# Fitting a helical minibinder to a receiver domain

A tyrosine on a beta strand, offering both an aromatic face and a hydroxyl group, marks the site explored here. It belongs to the target, a response regulator receiver domain protein from Bacteriovorax sp. DB6_IX. The binder is an 84-residue miniprotein that meets the site with its second and third helices.

Target sequence: MNIFKRYILIIEDEKDIAEFIADEFQEEGFQVVMADNLKDALFKSNNQQFELILSDIQLKSGSGEDLIKHIKTNSKHINYKTPIVVTSAWLTKNLIHQVGQGIAYAFVKPFEIKQVMEKCLELVKSNEEIESI

Starting binder: MSEARRRLDRAYREYLRFARAGRLNRDVYRFFLLEVGSAFQDIFDELVFGPRKDPDLVLRIFEELQAFLDRMDRLYRRAIRRNQ

Modelled complex:
């Protein structure tokens, strides 16, 4: 019954982590696009609509917050309504404030992949209901 | 505080118990890392999305967790060196 292509963008520069998360999404029936740097993430998010974007905030190439700002401050962006989930080694007041503003949810390291998957699936389902209006 | 906070406090105590008993190894260390992380995420949910939001409290608990993660790492590295 999977007649729709369900694409997830994973933005993570640690290869083993990215592959493990990608494998978990693929087991749930998603197609996964990966980016390991901010420039590639910007390119891919500008050229395809995703069901969800999962991004590390701390990338060697820069901050995932810049990607979020790029997408969420432009109401015509192809991923403007796409739920964005972040993972972070650090929690700040600014990050907490962004939750519910442009970030749908935040996970602080260390985290269980199962919890990440459950939240991401919940957000995809909720967003599909909004888009069908 | 909630069951999530009690889970976090218990994980702290149990990790220190394993350390004192000389029973820290890779599997124990990874288990407790995930346990404290999971408990903190439940606390985050309660204080960020719950009916009684308290972002200052979640930040204070986060700082406490960071201090304990540093302690967990130091105790683990000490245990591994003793076993070499």
């Amino acid at each position: 019954m999977n007649i729709f292509k369900r694409y997830i963008l994973i933005i993570e520069d640690e290869k083993d982590i990215a592959e493990f998360i990608a494998d978990e999404f693929q087991e749930e029936g998603f197609q996964v696009v990966m980016a390991d740097n901010l420039k590639d993430a910007l390119f891919k998010s500008n050229n395809q609509q995703f069901e969800l974007i999962l991004s590390d905030i701390q990338l060697k190439s820069g901050s995932g917050e810049d990607l979020i700002k790029h997408i969420k401050t432009n109401s015509k962006h192809i991923n403007y309504k796409t739920p964005i989930v972040v993972t972070s080694a650090w929690l700040t007041k600014n990050l907490i404030h962004q939750v519910g503003q442009g970030i749908a949810y935040a996970f602080v390291k260390p985290f269980e992949i199962k919890q990440v998957m459950e939240k991401c699936l919940e957000l995809v389902k909720s967003n599909e209901e909004i888009e069908s209006i | 505080m909630s069951e999530a906070r009690r889970r976090l406090d218990r994980a702290y105590r149990e990790y220190l118990r394993f350390a004192r008993a000389g029973r820290l190894n890779r599997d124990v260390y990874r288990f407790f890392l995930l346990e404290v992380g999971s408990a903190f995420q439940d606390i985050f949910d309660e204080l960020v999305f719950g009916p009684r939001k308290d972002p200052d409290l979640v930040l204070r608990i986060f700082e406490e967790l960071q201090a304990f993660l540093d302690r967990m790492d130091r105790l683990y590295r000490r245990a591994i060196r003793r076993n070499q």

All structures and effects on binding here are computed, not measured, with each outcome reflecting how favorable the predicted interface looks. Each variant makes one or more swaps in the baseline, the best binder design up to that point.

## Helices 2 and 3 against the target's strand and loops

What does L34S do on helix 2, where the binder's leucine rests against target E112?

Result: The variant ranks about the same, and the baseline stays. The serine forms a hydrogen bond to E112, so a polar contact appears to be an even trade for packing beside this acidic residue.

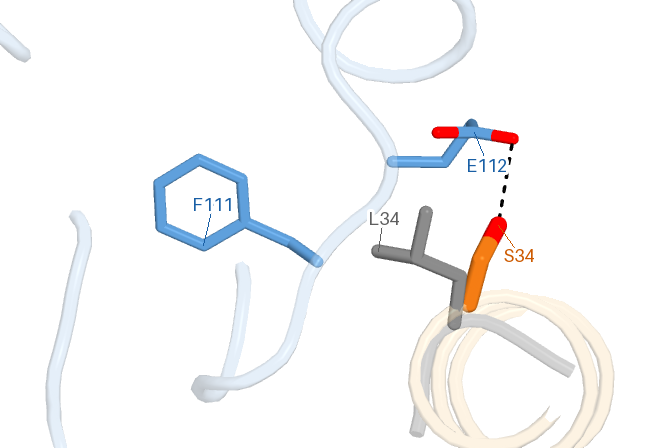
L34S beside target F111 and E112, with the old side chain gray, the new one orange and the target's residues blue. Each close-up shows one of several predicted models, with close polar atoms joined by dashes; the discussion ignores those that don't recur across predictions.

How does F31R fare, replacing a helix 2 phenylalanine that has no lasting contact with the target?

Result: The ranking hardly moves, and the swap is left behind. Arginine makes no stable contact either, which probably explains why such different chemistry matters so little.

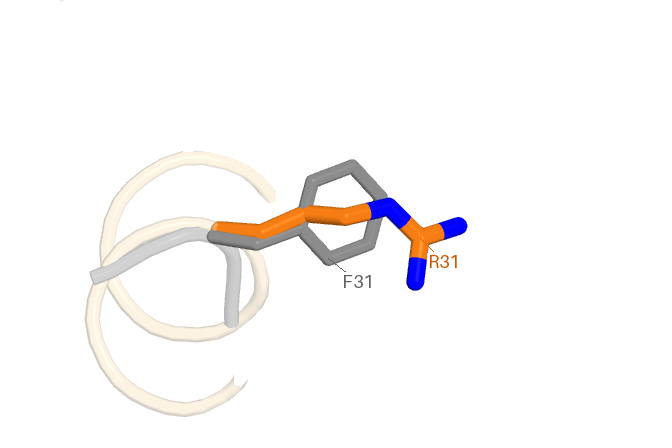
F31R, with no target residue near enough to be drawn.

What happens with V58H/L59W on helix 3? Binder V58 lies against target L91, while binder L59 nestles among target L91, T92, K93 and I96.

Result: This pair ranks far worse and is dropped. The binder can no longer be placed reliably, so its new contacts are unknown. A polar histidine and a bulky tryptophan may fit poorly on this largely aliphatic patch, but their effects cannot be separated.

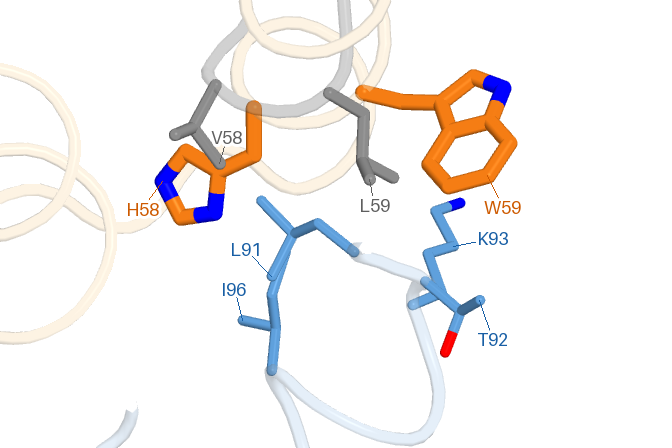
V58H/L59W laid onto the baseline's pose, with target L91, T92, K93 and I96.

What comes of F40M/Q41I on helix 2? Binder F40 contacts target L91 and V108. Binder Q41 lies against target F107 and hydrogen-bonds to target Y105 and the backbone of A106 and V108.

Result: The variant ranks far worse, leaving the baseline in place. No dependable binding arrangement emerges. Isoleucine's side chain cannot make glutamine's hydrogen bonds, a plausible cause, though losing the F40 ring could also contribute.

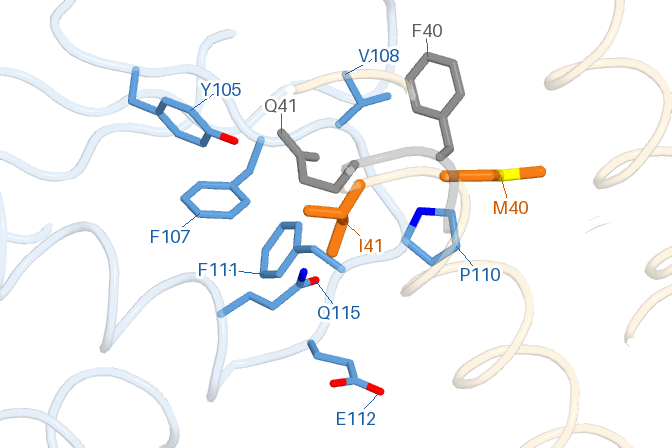
F40M/Q41I laid onto the baseline's pose, near target Y105, F107, V108 and P110.

Does P55A change anything on helix 3, where the proline sits against target I96?

Result: It ranks roughly level with the baseline and is not kept. Alanine also reaches I96, suggesting that a small nonpolar side chain is enough here.

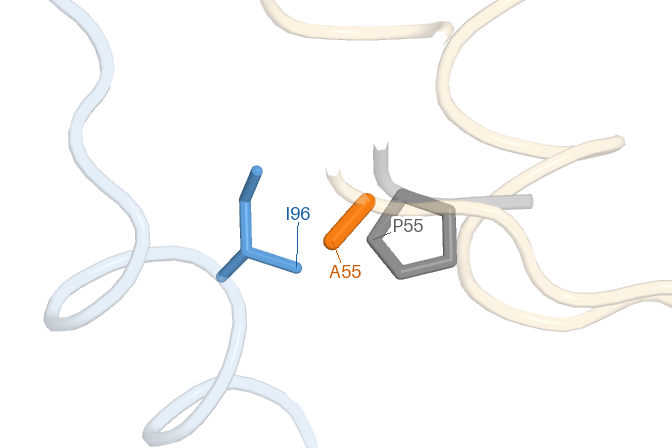
P55A next to target I96.

What is the effect of F44Y, which adds a hydroxyl to a helix 2 ring touching target L91?

Result: The swap ranks worse, so phenylalanine stays. Tyrosine still touches L91, and the contacts alone do not explain the drop. Its hydroxyl may be costly to bury in nonpolar surroundings.

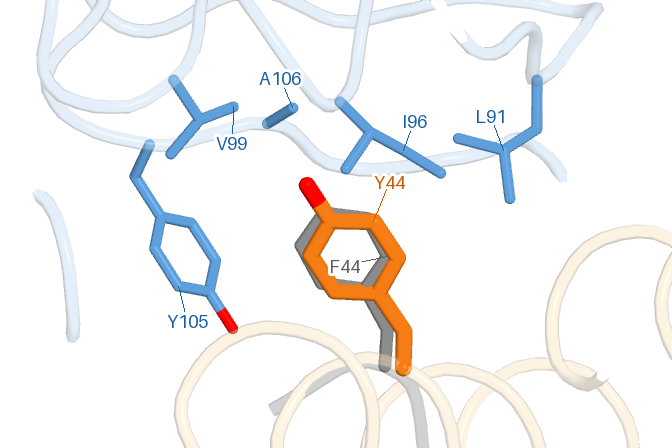
F44Y among target L91, I96, V99, Y105 and A106.

How does helix 2 respond to F40I/Q41R/D45I? Binder F40 covers target L91 and V108, binder Q41 hydrogen-bonds along the target strand, and binder D45 both leans on and hydrogen-bonds to target Y105.

Result: Ranking far worse, the variant is discarded. Its placement is too uncertain to read contacts from. Disrupted hydrogen bonding around Y105 is a reasonable guess, as is the missing F40 ring, but no single swap can be blamed.

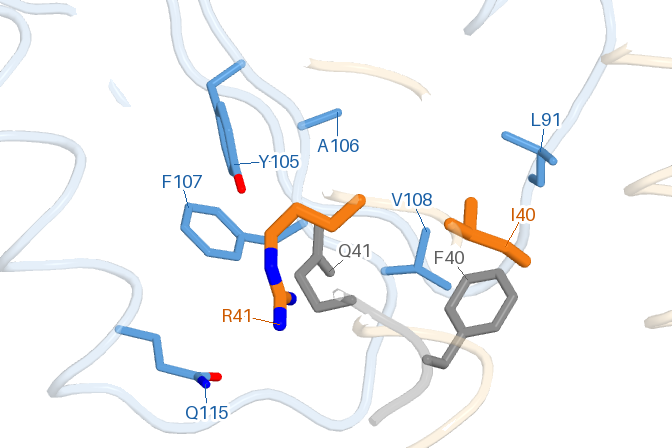
The F40I and Q41R swaps with target L91, Y105, A106, F107, V108 and Q115.

## The rim around target P110 and Q115

What does S38L do on helix 2, where the serine only grazes target Q115?

Result: It ranks worse and is not adopted. Leucine makes fuller contact with Q115, but a greasy side chain is probably a poorer partner than serine for that polar amide.

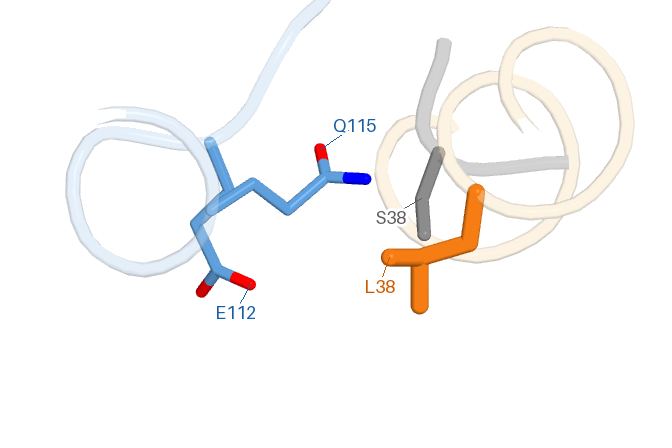
S38L beside target E112 and Q115.

What about L33Y, which puts an aromatic ring where a helix 2 leucine brushes target P110?

Result: The variant ranks worse, and leucine remains. Tyrosine settles against P110, while binder F40 loses contact with target V108 and binder Q41 loses its hydrogen bond to the V108 backbone. The larger ring may gain its rim contact at the expense of the overall fit.

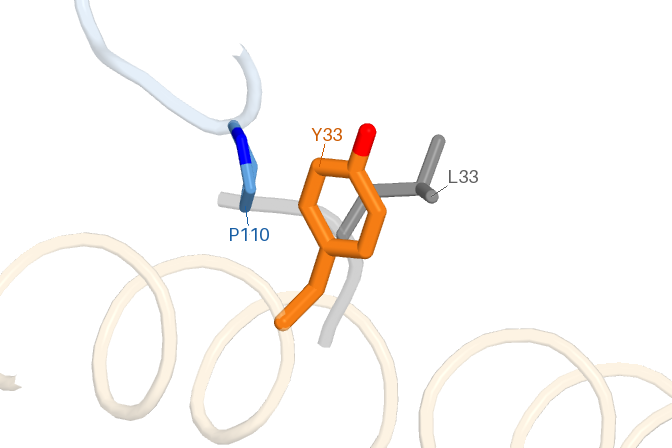
L33Y next to target P110.

## Helix 3 and the loop carrying target W90

How does Q66R fare, given that this helix 3 glutamine has no regular partner on the target?

Result: It ranks better and becomes the baseline. Arginine lightly touches target A89, W90 and K109. Its length and flat, charged tip may suit the tryptophan ring, although such faint contacts make this explanation tentative.

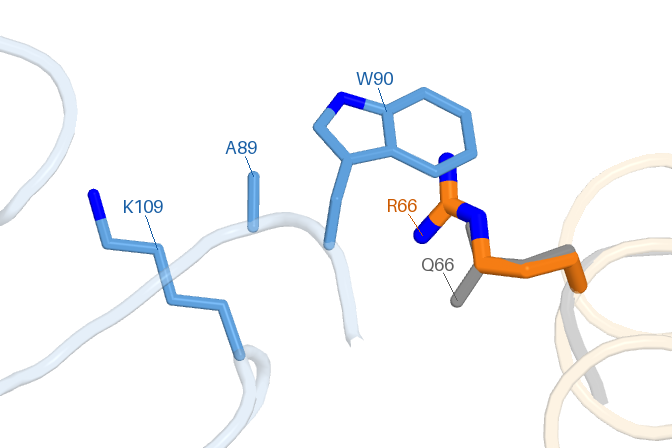
Q66R with target A89, W90 and K109.

What follows from R23L/F62H? Binder R23 is in a loop without lasting target contact, whereas F62 on helix 3 presses against target W90, L91 and V108.

Result: The ranking is essentially unchanged, and neither swap is carried forward. Histidine keeps the same partners, and L23 stays clear of the target. Position 62 seems to accept a smaller, more polar ring, at least in this pairing.

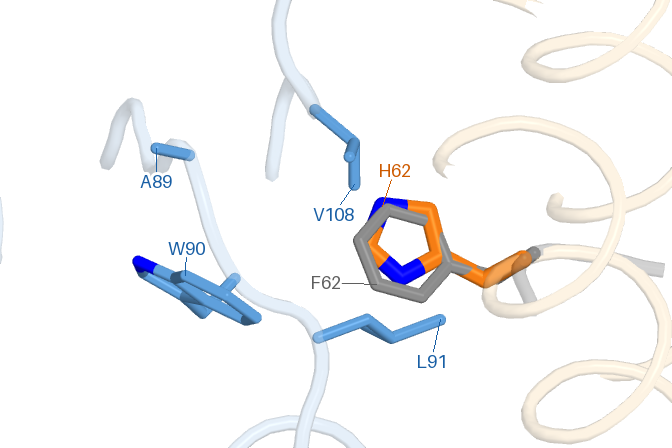
F62H among target A89, W90, L91 and V108.

What does N25D/V58L bring? Binder N25, in a loop, does not engage the target, and V58 on helix 3 touches target L91.

Result: The pair ranks better, and both swaps join Q66R in the baseline. L58 reaches target I96 as well as L91, while D25 remains unengaged. Elsewhere, binder F44 gains contact with target Y105 and binder V48 loses contact with I96. Fuller packing by leucine is the likelier explanation, though neither swap is tested alone.

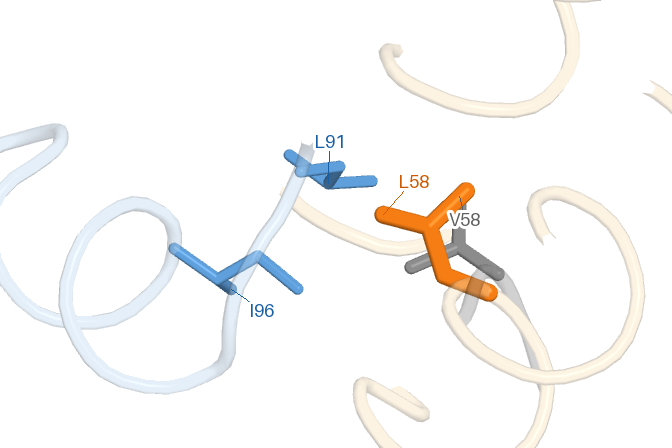
V58L beside target L91 and I96.

What happens with R66L, now that the baseline's arginine rests against target W90?

Result: Leucine ranks worse, so arginine is retained. The new side chain also contacts W90, so contact alone seems insufficient. Arginine's advantage over both glutamine and leucine would fit an attraction between its positive charge and the aromatic ring.

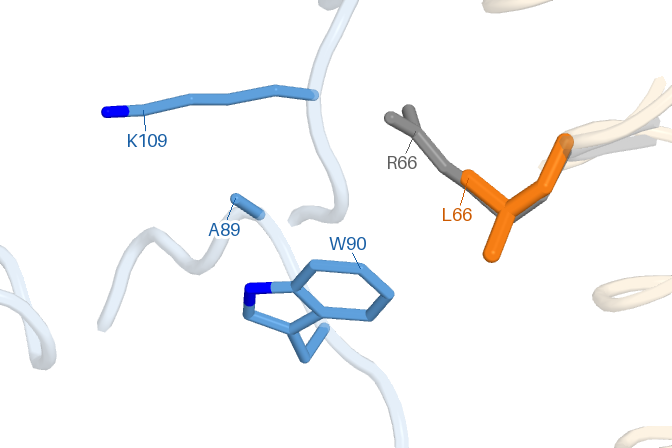
R66L with target A89, W90 and K109.

## Helix 2 along the rim and the strand

How does L33Y/K53P fare on this baseline? Binder L33 skims target P110, and binder K53, in a loop, has no stable target contact.

Result: The variant ranks worse and is set aside. Y33 again lies against P110, and P53 finds no partner. The earlier result for L33Y alone points to the tyrosine as the probable cause.

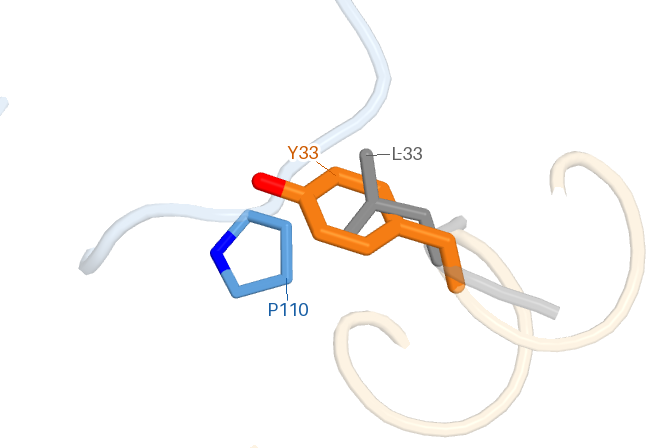
The L33Y swap of L33Y/K53P beside target P110.

And L33Y/R60E/R78A, which combines the same swap near target P110 with changes to two helix 3 arginines that lack regular target contacts?

Result: This also ranks worse, and the baseline holds. Y33 meets P110, while E60 and A78 stay off the target. Tyrosine is the common factor in these losses, although the contacts here do not reveal why it would hurt.

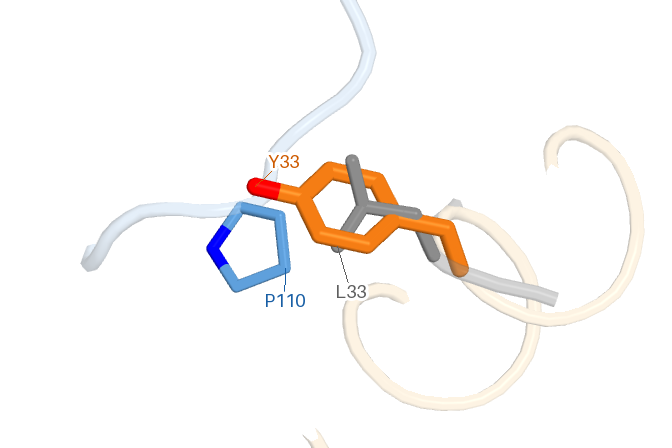
The L33Y swap of L33Y/R60E/R78A beside target P110.

What is the effect of Q41Y/P55M? Binder Q41 touches target F107 and hydrogen-bonds to target Y105 and the A106 and V108 backbone, while binder P55 sits on target I96.

Result: It ranks far worse and is rejected. Y41 lies against Y105 and F107 and keeps the V108 backbone bond, but loses the bonds to Y105 and A106. M55 touches target I96 and H97. Binder F40 also comes away from target L91 and V108, and binder S38 loses a hydrogen bond it makes to target Q115 in this baseline. The bulky tyrosine plausibly unseats helix 2, though methionine may share the blame.

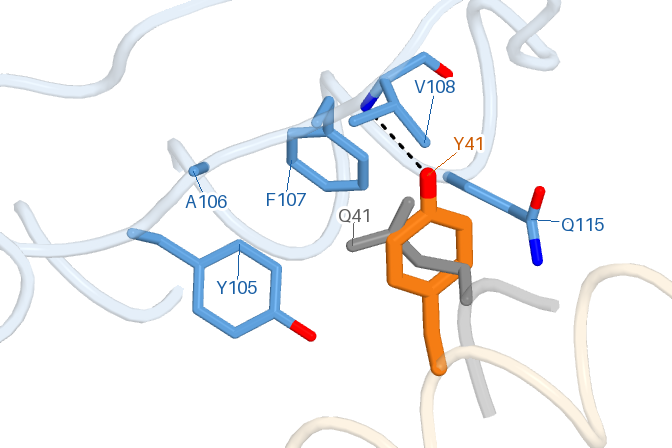
Q41Y with target Y105, A106, F107, V108 and Q115.

## The binder's scaffold behind the interface

What does A4P/D9R/E35K do? Binder A4 and D9 are on helix 1 and E35 is on helix 2, none in sustained contact with the target.

Result: The variant ranks better, and all three swaps enter the baseline. The new residues make no sustained contact either, so contacts do not explain the gain. Added positive charge might complement a target that is acidic overall, or the helices might settle differently, but no swap can be singled out.

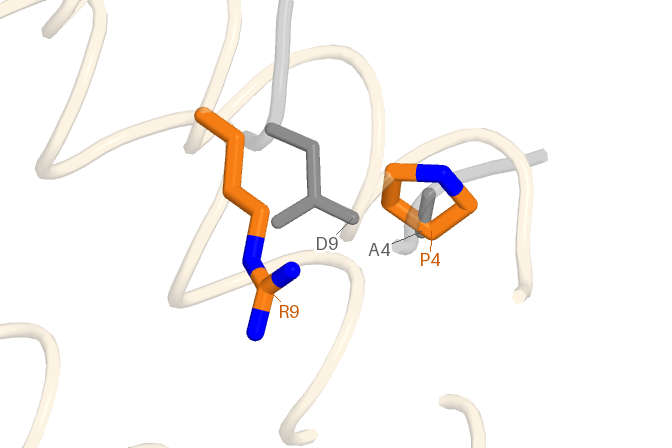
A4P and D9R, with no target residue near enough to be drawn.

How does K53P/L65H fare, changing a loop lysine and a helix 3 leucine that both lack a regular target partner?

Result: It ranks on a par with the baseline, which is kept. Neither new residue engages the target, consistent with the lack of effect.

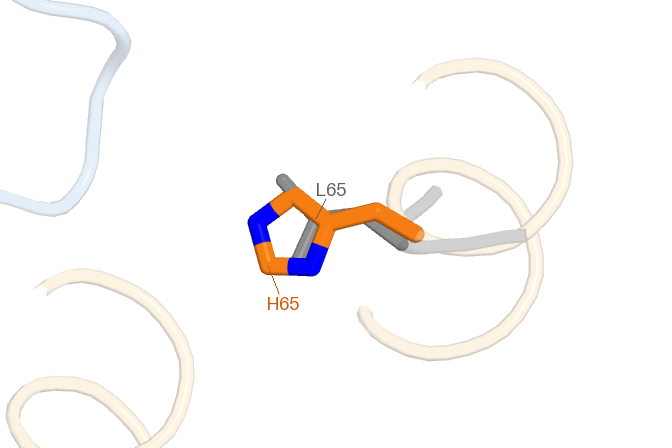
L65H, with no target residue near enough to be drawn.

## The interface as a whole

The best design carries A4P/D9R/N25D/E35K/V58L/Q66R. It ranks far better than the starting binder, and its interface is predicted with confidence.

Final binder: MSEPRRRLRRAYREYLRFARAGRLDRDVYRFFLLKVGSAFQDIFDELVFGPRKDPDLLLRIFEELRAFLDRMDRLYRRAIRRNQ

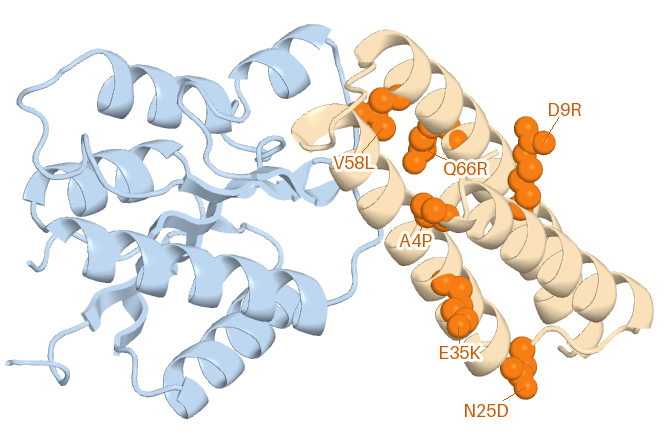
The whole final complex, with the target pale blue, the binder pale orange and side chains that differ from the start as orange spheres.

The predictions favor a binder that pairs hydrogen bonds along the target strand with nonpolar packing beside it. Binder Q41 bonds to target Y105 and the strand backbone, with binder D45 also engaging Y105. Every variant replacing Q41 ranks far worse, although each carries other swaps too.

Binder F40, F44, L58, L59 and F62 surround target L91, and binder V48 and F49 cover target V99. Phenylalanine is preferred to tyrosine at binder position 44, and leucine appears to suit 58. At 66, beside target W90, arginine is favored over glutamine or leucine. There is more freedom at 31, 34, 55 and apparently 62, where the swaps F31R, L34S, P55A and F62H leave predicted binding about the same.

The predictions argue against leucine at binder position 38, tyrosine at 33, and the combination of histidine and tryptophan at 58 and 59. Extra bulk near target P110 or Q115 adds local contact yet lowers the ranking, so the favored design keeps those side chains modest, preserves the glutamine on the strand and packs closely around target L91.